Target, a MoaD/ThiS family protein from Eubacteriales (possibly one domain of it): MITVKYIGLYSDLAGITEEKLEIPAEGTTARQLAIELCERFGPEFEHVVFESNRSGWSCAMFINGRAASMKSPIQDGNVITITYQLEGGD

Starting nanobody: QVQLVESGGGLVQPGGSLRLSCAASRSVDYFVYMGWYRQAPGKERESVASHKVMRPPEYADSVKGRFTISRDNAKNTVYLQMNSLKPEDTAVYYCTTRVLGEREDSWGQGTQVTVSS

Structure prediction before any mutation:
């Protein structure tokens, strides 16, 4: 089980602020998790998660408080936060 | 739309092995679902193996323990390893997938597998 938290716009589009998800025993990656969530929540969510050319994130994803790349590993017990990229300040 | 091209089919003796390949025209990194179906003459198309993102692979009972689905992201290719082949495995095998953001599944044109003495 992992915990996924959705901040602001991501919570609005997902219809939930937090959930627990099963992952494969060998783990998964940030990209794989994002694909699962976009498939479940639909194209408006996808549009704010991936850049249109999929060269990178349109969101920020954190794994246990550390910024994730597409290849970042996700393991059982991790806490994932999906939020917008910060424009600066606080 | 992703294009899928199957290869690796052929004639094989019972008990033999084949490895089917499915070359994709786009990155397999963004597949939501990948699967193999088969259709024997006079029968309906049936699922053989499937692998949804963040799920373990699933297999038809008739092939479980003998067939393995996999992929190679660097080669944009999906595989079906078929071991201990039986005459009843004779069919046209189709690769299928859905890429994130697409509304319809994509299908290959199929490759023939014939298991006969």
């Amino acid at each position: 089980m992992i915990t996924v938290k959705y901040i602001g716009l991501y919570s609005d589009l997902a219809g939930i602020t937090e959930e627990k998800l099963e992952i494969p025993a060998e783990g998964t990656t940030a990209r794989q998790l994002a694909i699962e969530l976009c498939e479940r929540f639909g194209p408006e969510f996808e549009h704010v998660v991936f850049e249109s050319n999929r060269s990178g994130w349109s969101c920020a994803m954190f794994i246990n408080g550390r910024a994730a790349s597409m290849k970042s590993p996700i393991q059982d017990g991790n806490v994932i936060t999906i939020t917008y990229q910060l424009e600066g300040g606080d | 739309q992703v294009q899928l091209v199957e290869s690796g089919g052929g004639l094989v003796q019972p008990g033999g092995s084949l490895r089917l390949s499915c070359a994709a025209s786009r990155s397999v990194d963004y597949f939501v679902y990948m699967g193999w179906y088969r259709q024997a003459p006079g029968k309906e198309r049936e699922s053989v193996a499937s692998h949804k993102v963040m799920r373990p692979p699933e297999y038809a009972d008739s092939v479980k323990g003998r067939f393995t689905i996999s992929r190679d992201n660097a080669k944009n290719t999906v595989y079906l390893q078929m071991n201990s082949l039986k005459p009843e495995d004779t069919a046209v095998y189709y690769c299928t997938t859905r890429v994130l953001g697409e509304r319809e599944d994509s299908w290959g044109q199929g490759t023939q597998v014939t298991v006969s003495s």

The site centers on a target helix bearing R31, Q32, I35, E36 and E39, with E46, F50 and R54 nearby. The binder meets it with all three CDR loops, numbered here sequentially along the chain rather than by an antibody scheme. All structures, and the effect of every swap, come from computation, not measurement. Swaps are always in the binder, and each variant is built on and compared with the baseline, the best design so far.

What does F31W/V53N/R55L/G101T do? Binder V53 rests on target Q32, I35 and E36, and R55 pairs with target E36. F31 grazes target I35, and G101 grazes target E46 and R54.

Prediction: The variant ranks far worse, with no reliable pose. Losing both a nonpolar contact and a salt bridge in CDR2 may be responsible, but the swaps cannot be separated.

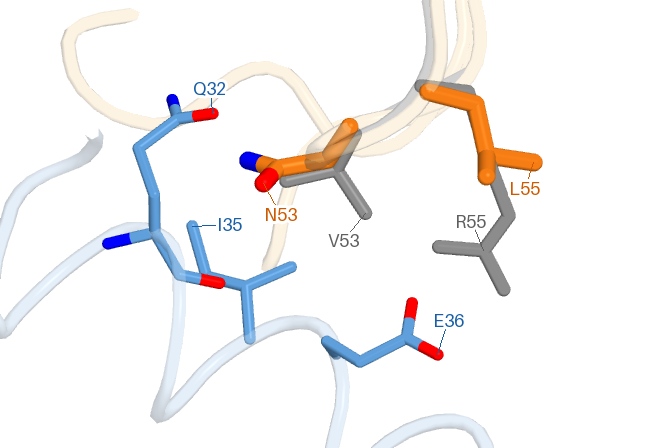
V53N and R55L laid onto the baseline's pose by target Q32, I35 and E36, with old side chains gray, new ones orange and target residues blue. Dashes in these pictures mark polar contacts in a single prediction; only those that persist from model to model count as bonds in the text.

How does V32Y/R98F/L100T/G101R fare? Binder V32 and R98 meet target E39, by packing and by a salt bridge. L100 nestles among target I35, C38, E46, F50 and R54, while G101 only brushes the site.

Prediction: It is strongly disfavored by the calculation and finds no settled placement. Phenylalanine cannot pair with an acid, and threonine probably fills leucine's partly hydrophobic niche poorly.

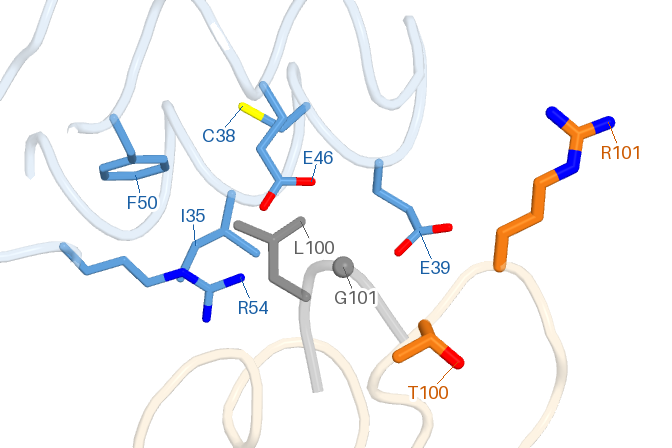
L100T and G101R on the baseline's pose, near target I35, E39, F50 and R54.

What about V99Y alone? This CDR3 valine makes only glancing contact with target R54.

Prediction: Predicted affinity is higher, and this becomes the baseline. The tyrosine itself hardly reaches target R54, but binder Y30 gains a hydrogen bond to that residue's backbone, while L100 loses touch with target C38. The benefit may be indirect, through how the loops sit.

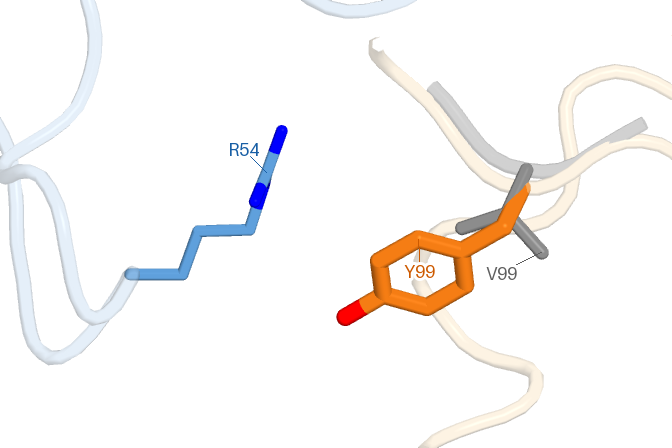
V99Y beside target R54.

What comes of Y30K/F31V? Binder Y30 lies against target R31, I35, F50 and R54, hydrogen bonding to both arginines. F31 has no lasting contact.

Prediction: The pair ranks much worse, and the model cannot place it reliably. Lysine would remove the ring and put a positive charge between two target arginines, a likely cost, though F31V may contribute.

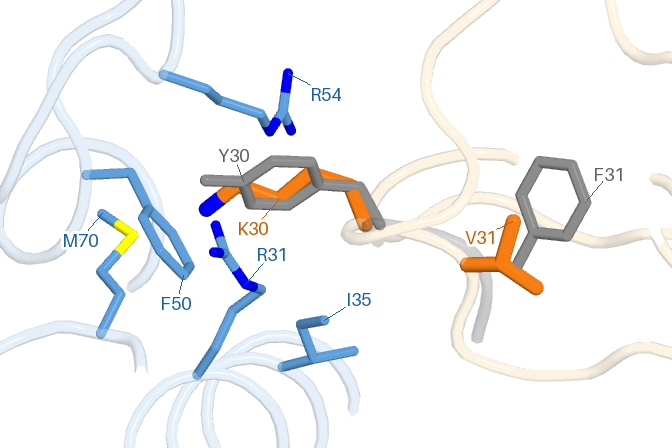
Y30K and F31V on the baseline's pose, near target R31, I35, F50 and R54.

And Y30F/K52R? Binder Y30 offers that same packing and hydrogen bonding, while K52 in CDR2 has no regular partner.

Prediction: The calculation favors it, and both swaps carry forward. F30 keeps the packing without the hydrogen bonds, and R52 takes over from binder R55 in pairing with target E36. Binder M54 now reaches target T28, and Y99 hydrogen bonds to target R54. Arginine's longer reach may help, but neither swap is tested alone.

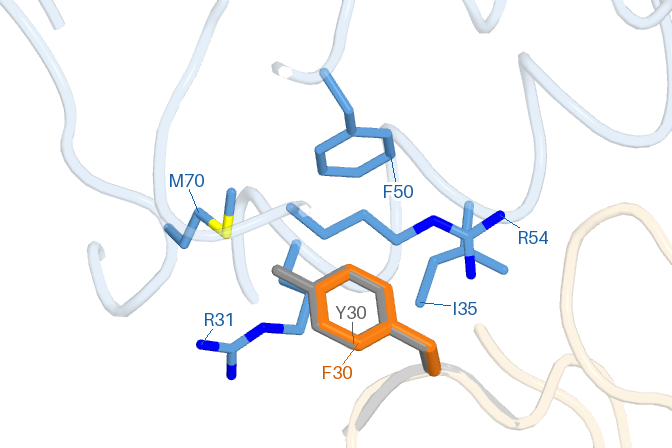
Y30F among target R31, I35, F50, R54 and M70.

Where does R52N/V53I lead? Binder R52 holds the salt bridge to target E36, and V53 sits on target Q32, I35 and E36.

Prediction: Predicted affinity is far lower, with no dependable pose. Asparagine is short and uncharged, and isoleucine may crowd the helix; either could explain the fall.

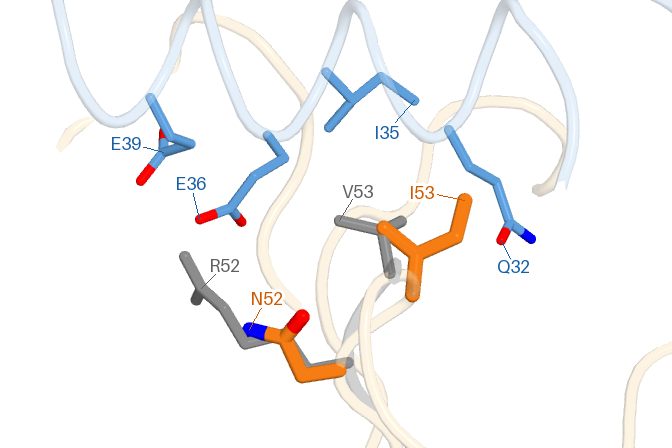
R52N and V53I on the baseline's pose, facing target Q32, I35, E36 and E39.

What happens with D29N/F30Y/R52K/Y99V? Binder D29 leans on target R31, F30 fills the patch around target I35 and F50, R52 pairs with target E36, and Y99 bonds to target R54.

Prediction: It ranks far worse and has no convincing pose. This is simply the starting sequence plus D29N. Since the start does have a modelled interface, the negative charge beside target R31 seems to matter.

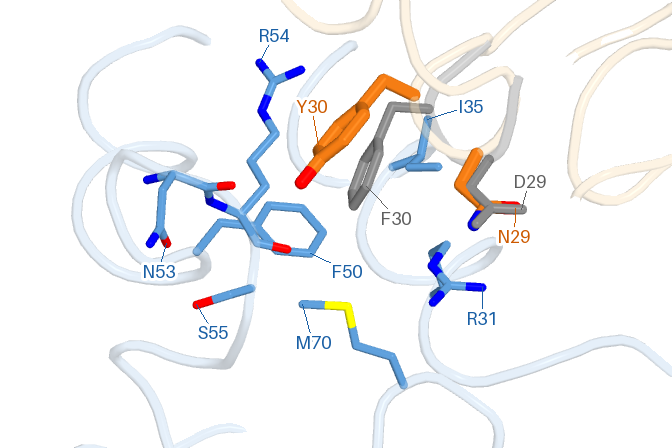
F30Y and D29N on the baseline's pose, near target R31, I35, F50 and R54.

How about V32R/P56W/Y99D/L100D? Binder V32 touches target I35 and E39, P56 skims target P24, and Y99 bonds to target R54. L100 sits among target I35, E39, E46, F50 and R54.

Prediction: The calculation heavily disfavors it and yields no trustworthy placement. One plausible cause is aspartate at 100, which would bury a charge near the target's own acids.

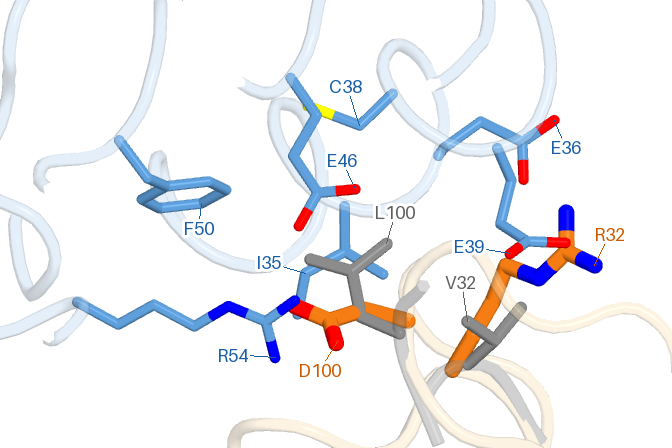
L100D and V32R on the baseline's pose, by target I35, E39, E46 and F50.

What is the effect of D29E/F30Y/M34A/R55H? Binder D29 and F30 both touch target R31, and F30 also meets target I35, F50 and R54. M34 has no steady partner, and R55 just reaches target P24.

Prediction: The ranking is essentially unchanged, so the baseline stays. E29 forms a salt bridge with target R31, Y30 recovers its hydrogen bonds, and L100 regains target C38. These additions bring no net gain, unless M34A or R55H offsets them.

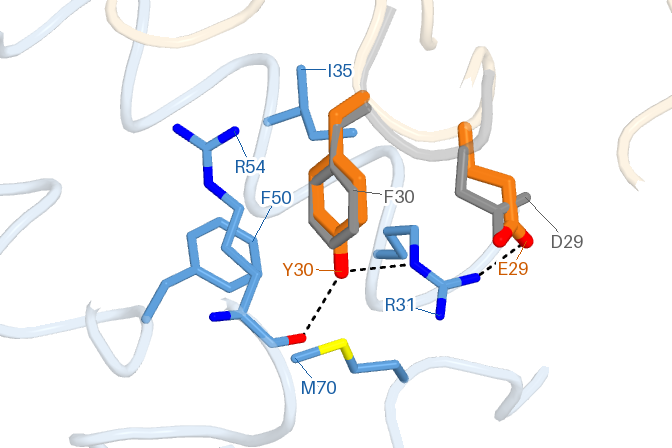
F30Y and D29E near target R31, I35, F50 and R54.

How does V53L/R98K compare? Binder V53 contacts target Q32, I35 and E36, and R98 pairs with target E39.

Prediction: Predicted affinity is much lower. K98 keeps the salt bridge, but L53 loses target E36, binder M54 leaves target T28 and Q32, and V32 leaves target I35. The pattern suggests that the larger leucine pushes CDR2 away from the helix.

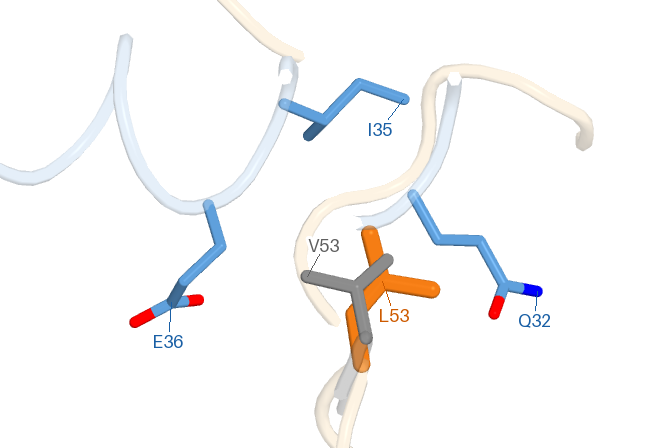
V53L against target Q32, I35 and E36.

What does D29N/F30Y/R55H/Y99V give? Binder D29 and F30 lie at the target R31 end of the site, R55 grazes target P24, and Y99 bonds to target R54.

Prediction: It ranks far below the baseline, without a reliable pose. F30Y and R55H were tolerated together earlier, so suspicion falls on losing the acid at 29, the tyrosine at 99, or both.

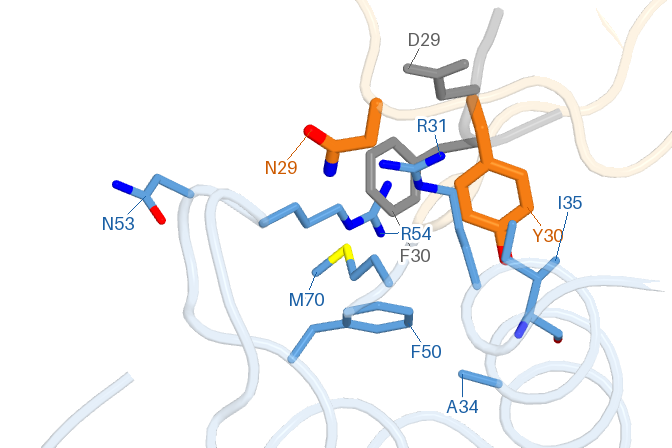
F30Y and D29N on the baseline's pose, beside target R31, I35, F50 and R54.

What about R52W alone? The binder arginine forms a salt bridge with target E36.

Prediction: The swap is disfavored by the calculation. Tryptophan finds no stable contact, and binder R55 returns to target E36. That substitute apparently falls short, which supports arginine at 52 as the better partner for this acid.

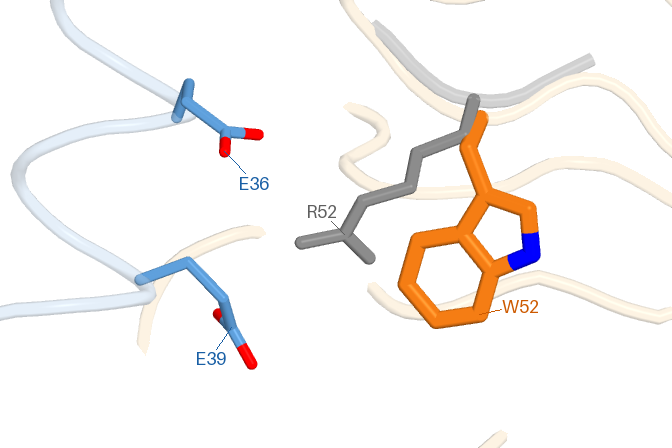
R52W near target E36 and E39.

How does F30Y/V53P turn out? Binder F30 spans target R31, I35, F50 and R54, and V53 covers target Q32, I35 and E36.

Prediction: It ranks worse. P53 retains only target Q32, and Y30 only target R31. Binder R52 shifts to target E39 as R55 takes E36, while M54 loses target T28 and Y99 its hydrogen bond. Since Y30 sat well before, proline is the likelier cause, perhaps by reshaping CDR2.

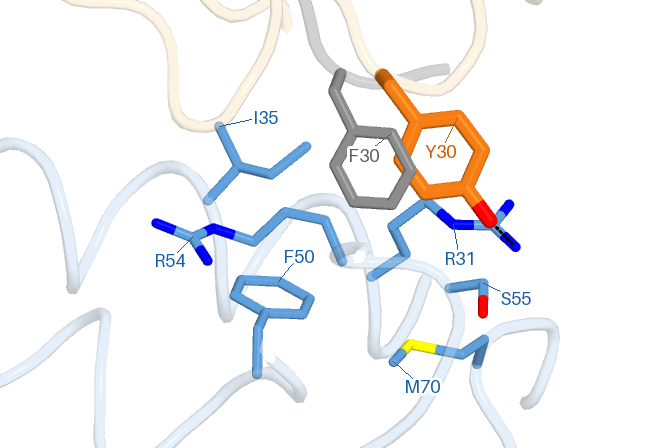
F30Y with target R31, I35, F50 and R54.

What follows from F30L/V32H/V53S/L100Y? All four original binder residues press on target I35, with F30 and L100 also sharing target F50 and R54.

Prediction: Predicted affinity drops steeply, and no firm pose emerges. The nonpolar cover over target I35 changes in shape and polarity all at once, so no single swap can be blamed.

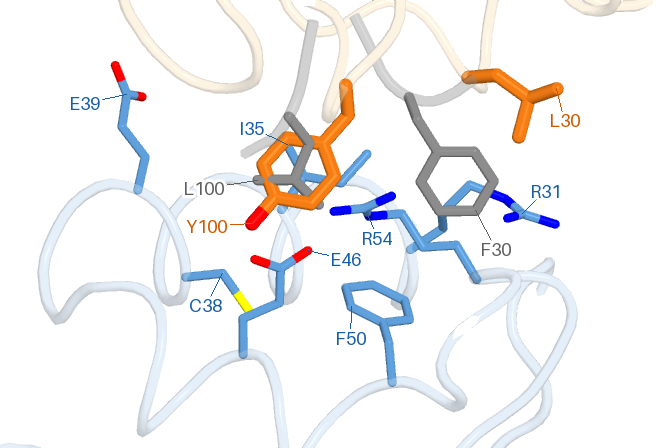
L100Y and F30L near target R31, I35, E46, F50 and R54.

What does D29E/Y33R/P57I/R98K do? Binder D29 rests against target R31, and R98 pairs with target E39. Y33 and P57 have no steady contacts.

Prediction: This variant ranks better and is the new baseline, with all four swaps. E29 adds a salt bridge to target R31, K98 preserves the one to target E39, and L100 picks up target C38. R33 and I57 make no lasting contact. Glutamate's extra length may help, but an earlier variant containing it only broke even, so the contacts leave the gain partly unexplained.

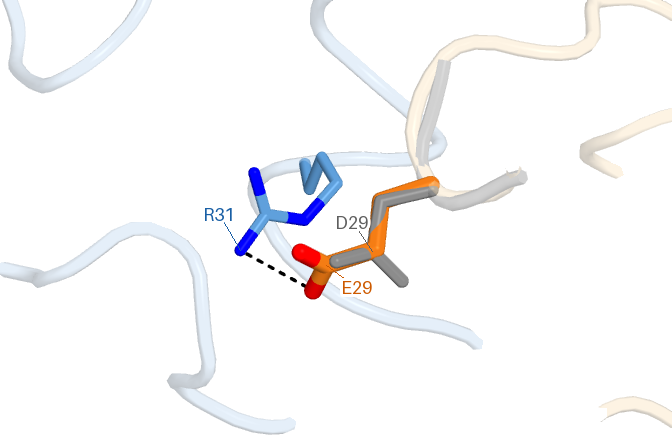
D29E beside target R31.

And F30Q/L100Y? Binder F30 and L100 share target I35, F50 and R54, and L100 also hydrogen bonds to the backbone of the last.

Prediction: It is sharply disfavored, with no credible pose. Glutamine is probably too polar for this patch, or tyrosine too bulky for leucine's place.

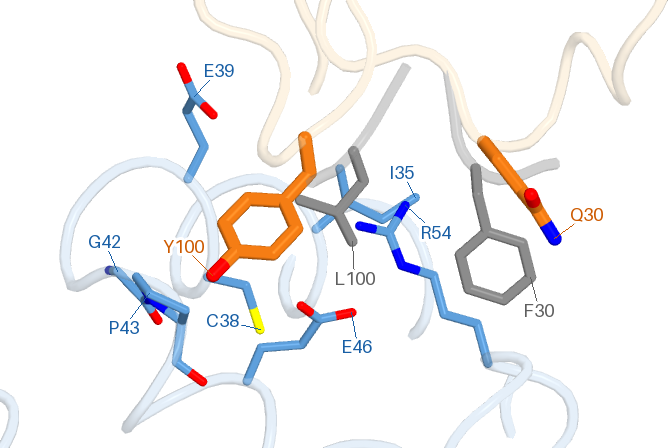
L100Y and F30Q near target I35, C38, E39, E46 and R54.

Where does F30L/R52H land? Binder F30 lies across target R31, I35, F50 and R54, and R52 pairs with target E36.

Prediction: It ranks much worse. L30 holds only target R54, H52 scarcely reaches target E36, and binder Y99 loses its hydrogen bond. Hydrophobicity alone seems insufficient at 30, and histidine lacks arginine's length and dependable charge.

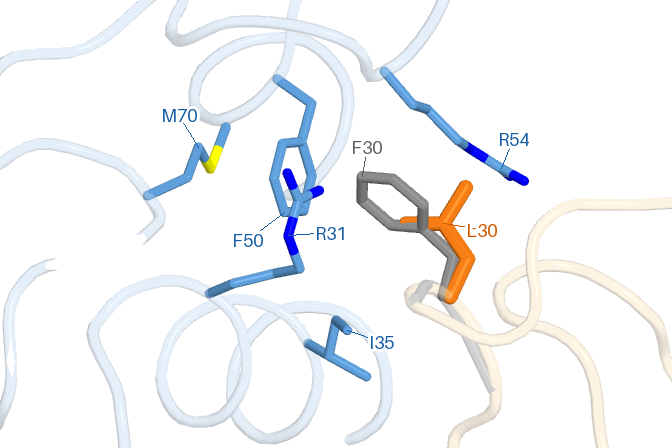
F30L among target R31, I35, F50, R54 and M70.

What comes of F31I/V32G/K98F/Y99W? Binder F31 brushes target I35, V32 sits on target I35 and E39, K98 pairs with target E39, and Y99 bonds to target R54.

Prediction: Predicted affinity is far lower, and the placement is unresolved. Target E39 would lose both a packing neighbor and its charge partner, a possible cause among several.

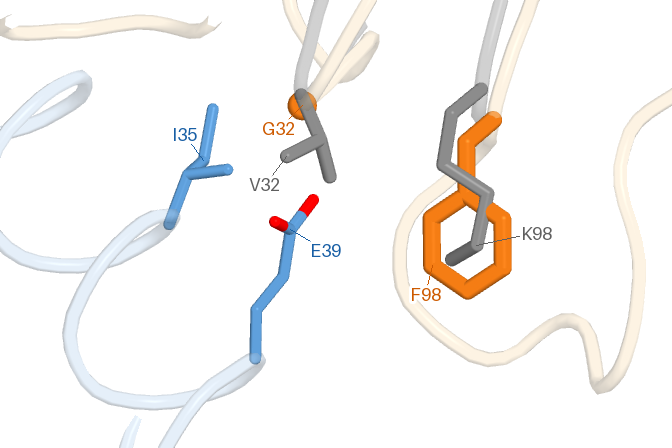
V32G and K98F on the baseline's pose, next to target I35 and E39.

How does E102D/E104Y fare? Neither CDR3 glutamate has a steady contact with the target.

Prediction: It ranks about level, and the baseline is retained. The new side chains also stay clear of the target, which probably explains the tolerance, although binder F30 loses contact with target R31.

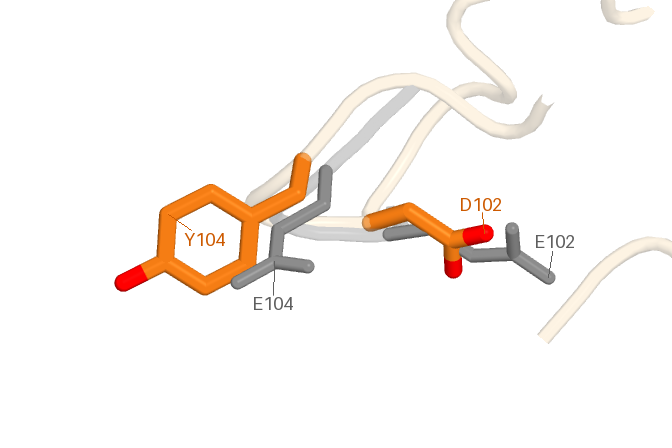
E102D and E104Y, with no target residue close enough to draw.

The best design overall carries D29E/Y30F/Y33R/K52R/P57I/R98K/V99Y. It ranks far better than the start, and its modelled interface is a confident one.

Final sequence: QVQLVESGGGLVQPGGSLRLSCAASRSVEFFVRMGWYRQAPGKERESVASHRVMRPIEYADSVKGRFTISRDNAKNTVYLQMNSLKPEDTAVYYCTTKYLGEREDSWGQGTQVTVSS

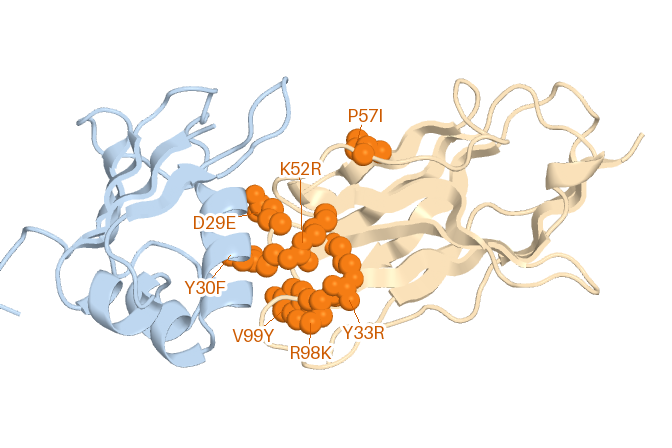
The final complex, with the target pale blue, the binder pale orange and side chains that differ from the start as orange spheres.

What does this target want from a binder? The predictions favor nonpolar cover around target I35 and F50: phenylalanine or tyrosine at binder position 30, leucine at 100, and compact valines at 32 and 53. Binder M54, never swapped, extends the packing toward target I23, T28 and L33. Around this core they favor matched charges, with an acid at 29 for target R31, arginine at 52 for target E36, and lysine or arginine at 98 for target E39. Tyrosine at 99, beside target R54, is preferred to valine.

They disfavor variants that neutralize those charges, lose the ring at 30, or replace binder V32, V53 or L100, though most of that evidence comes from combined swaps. Binder positions 34, 55, 102 and 104 appear more forgiving.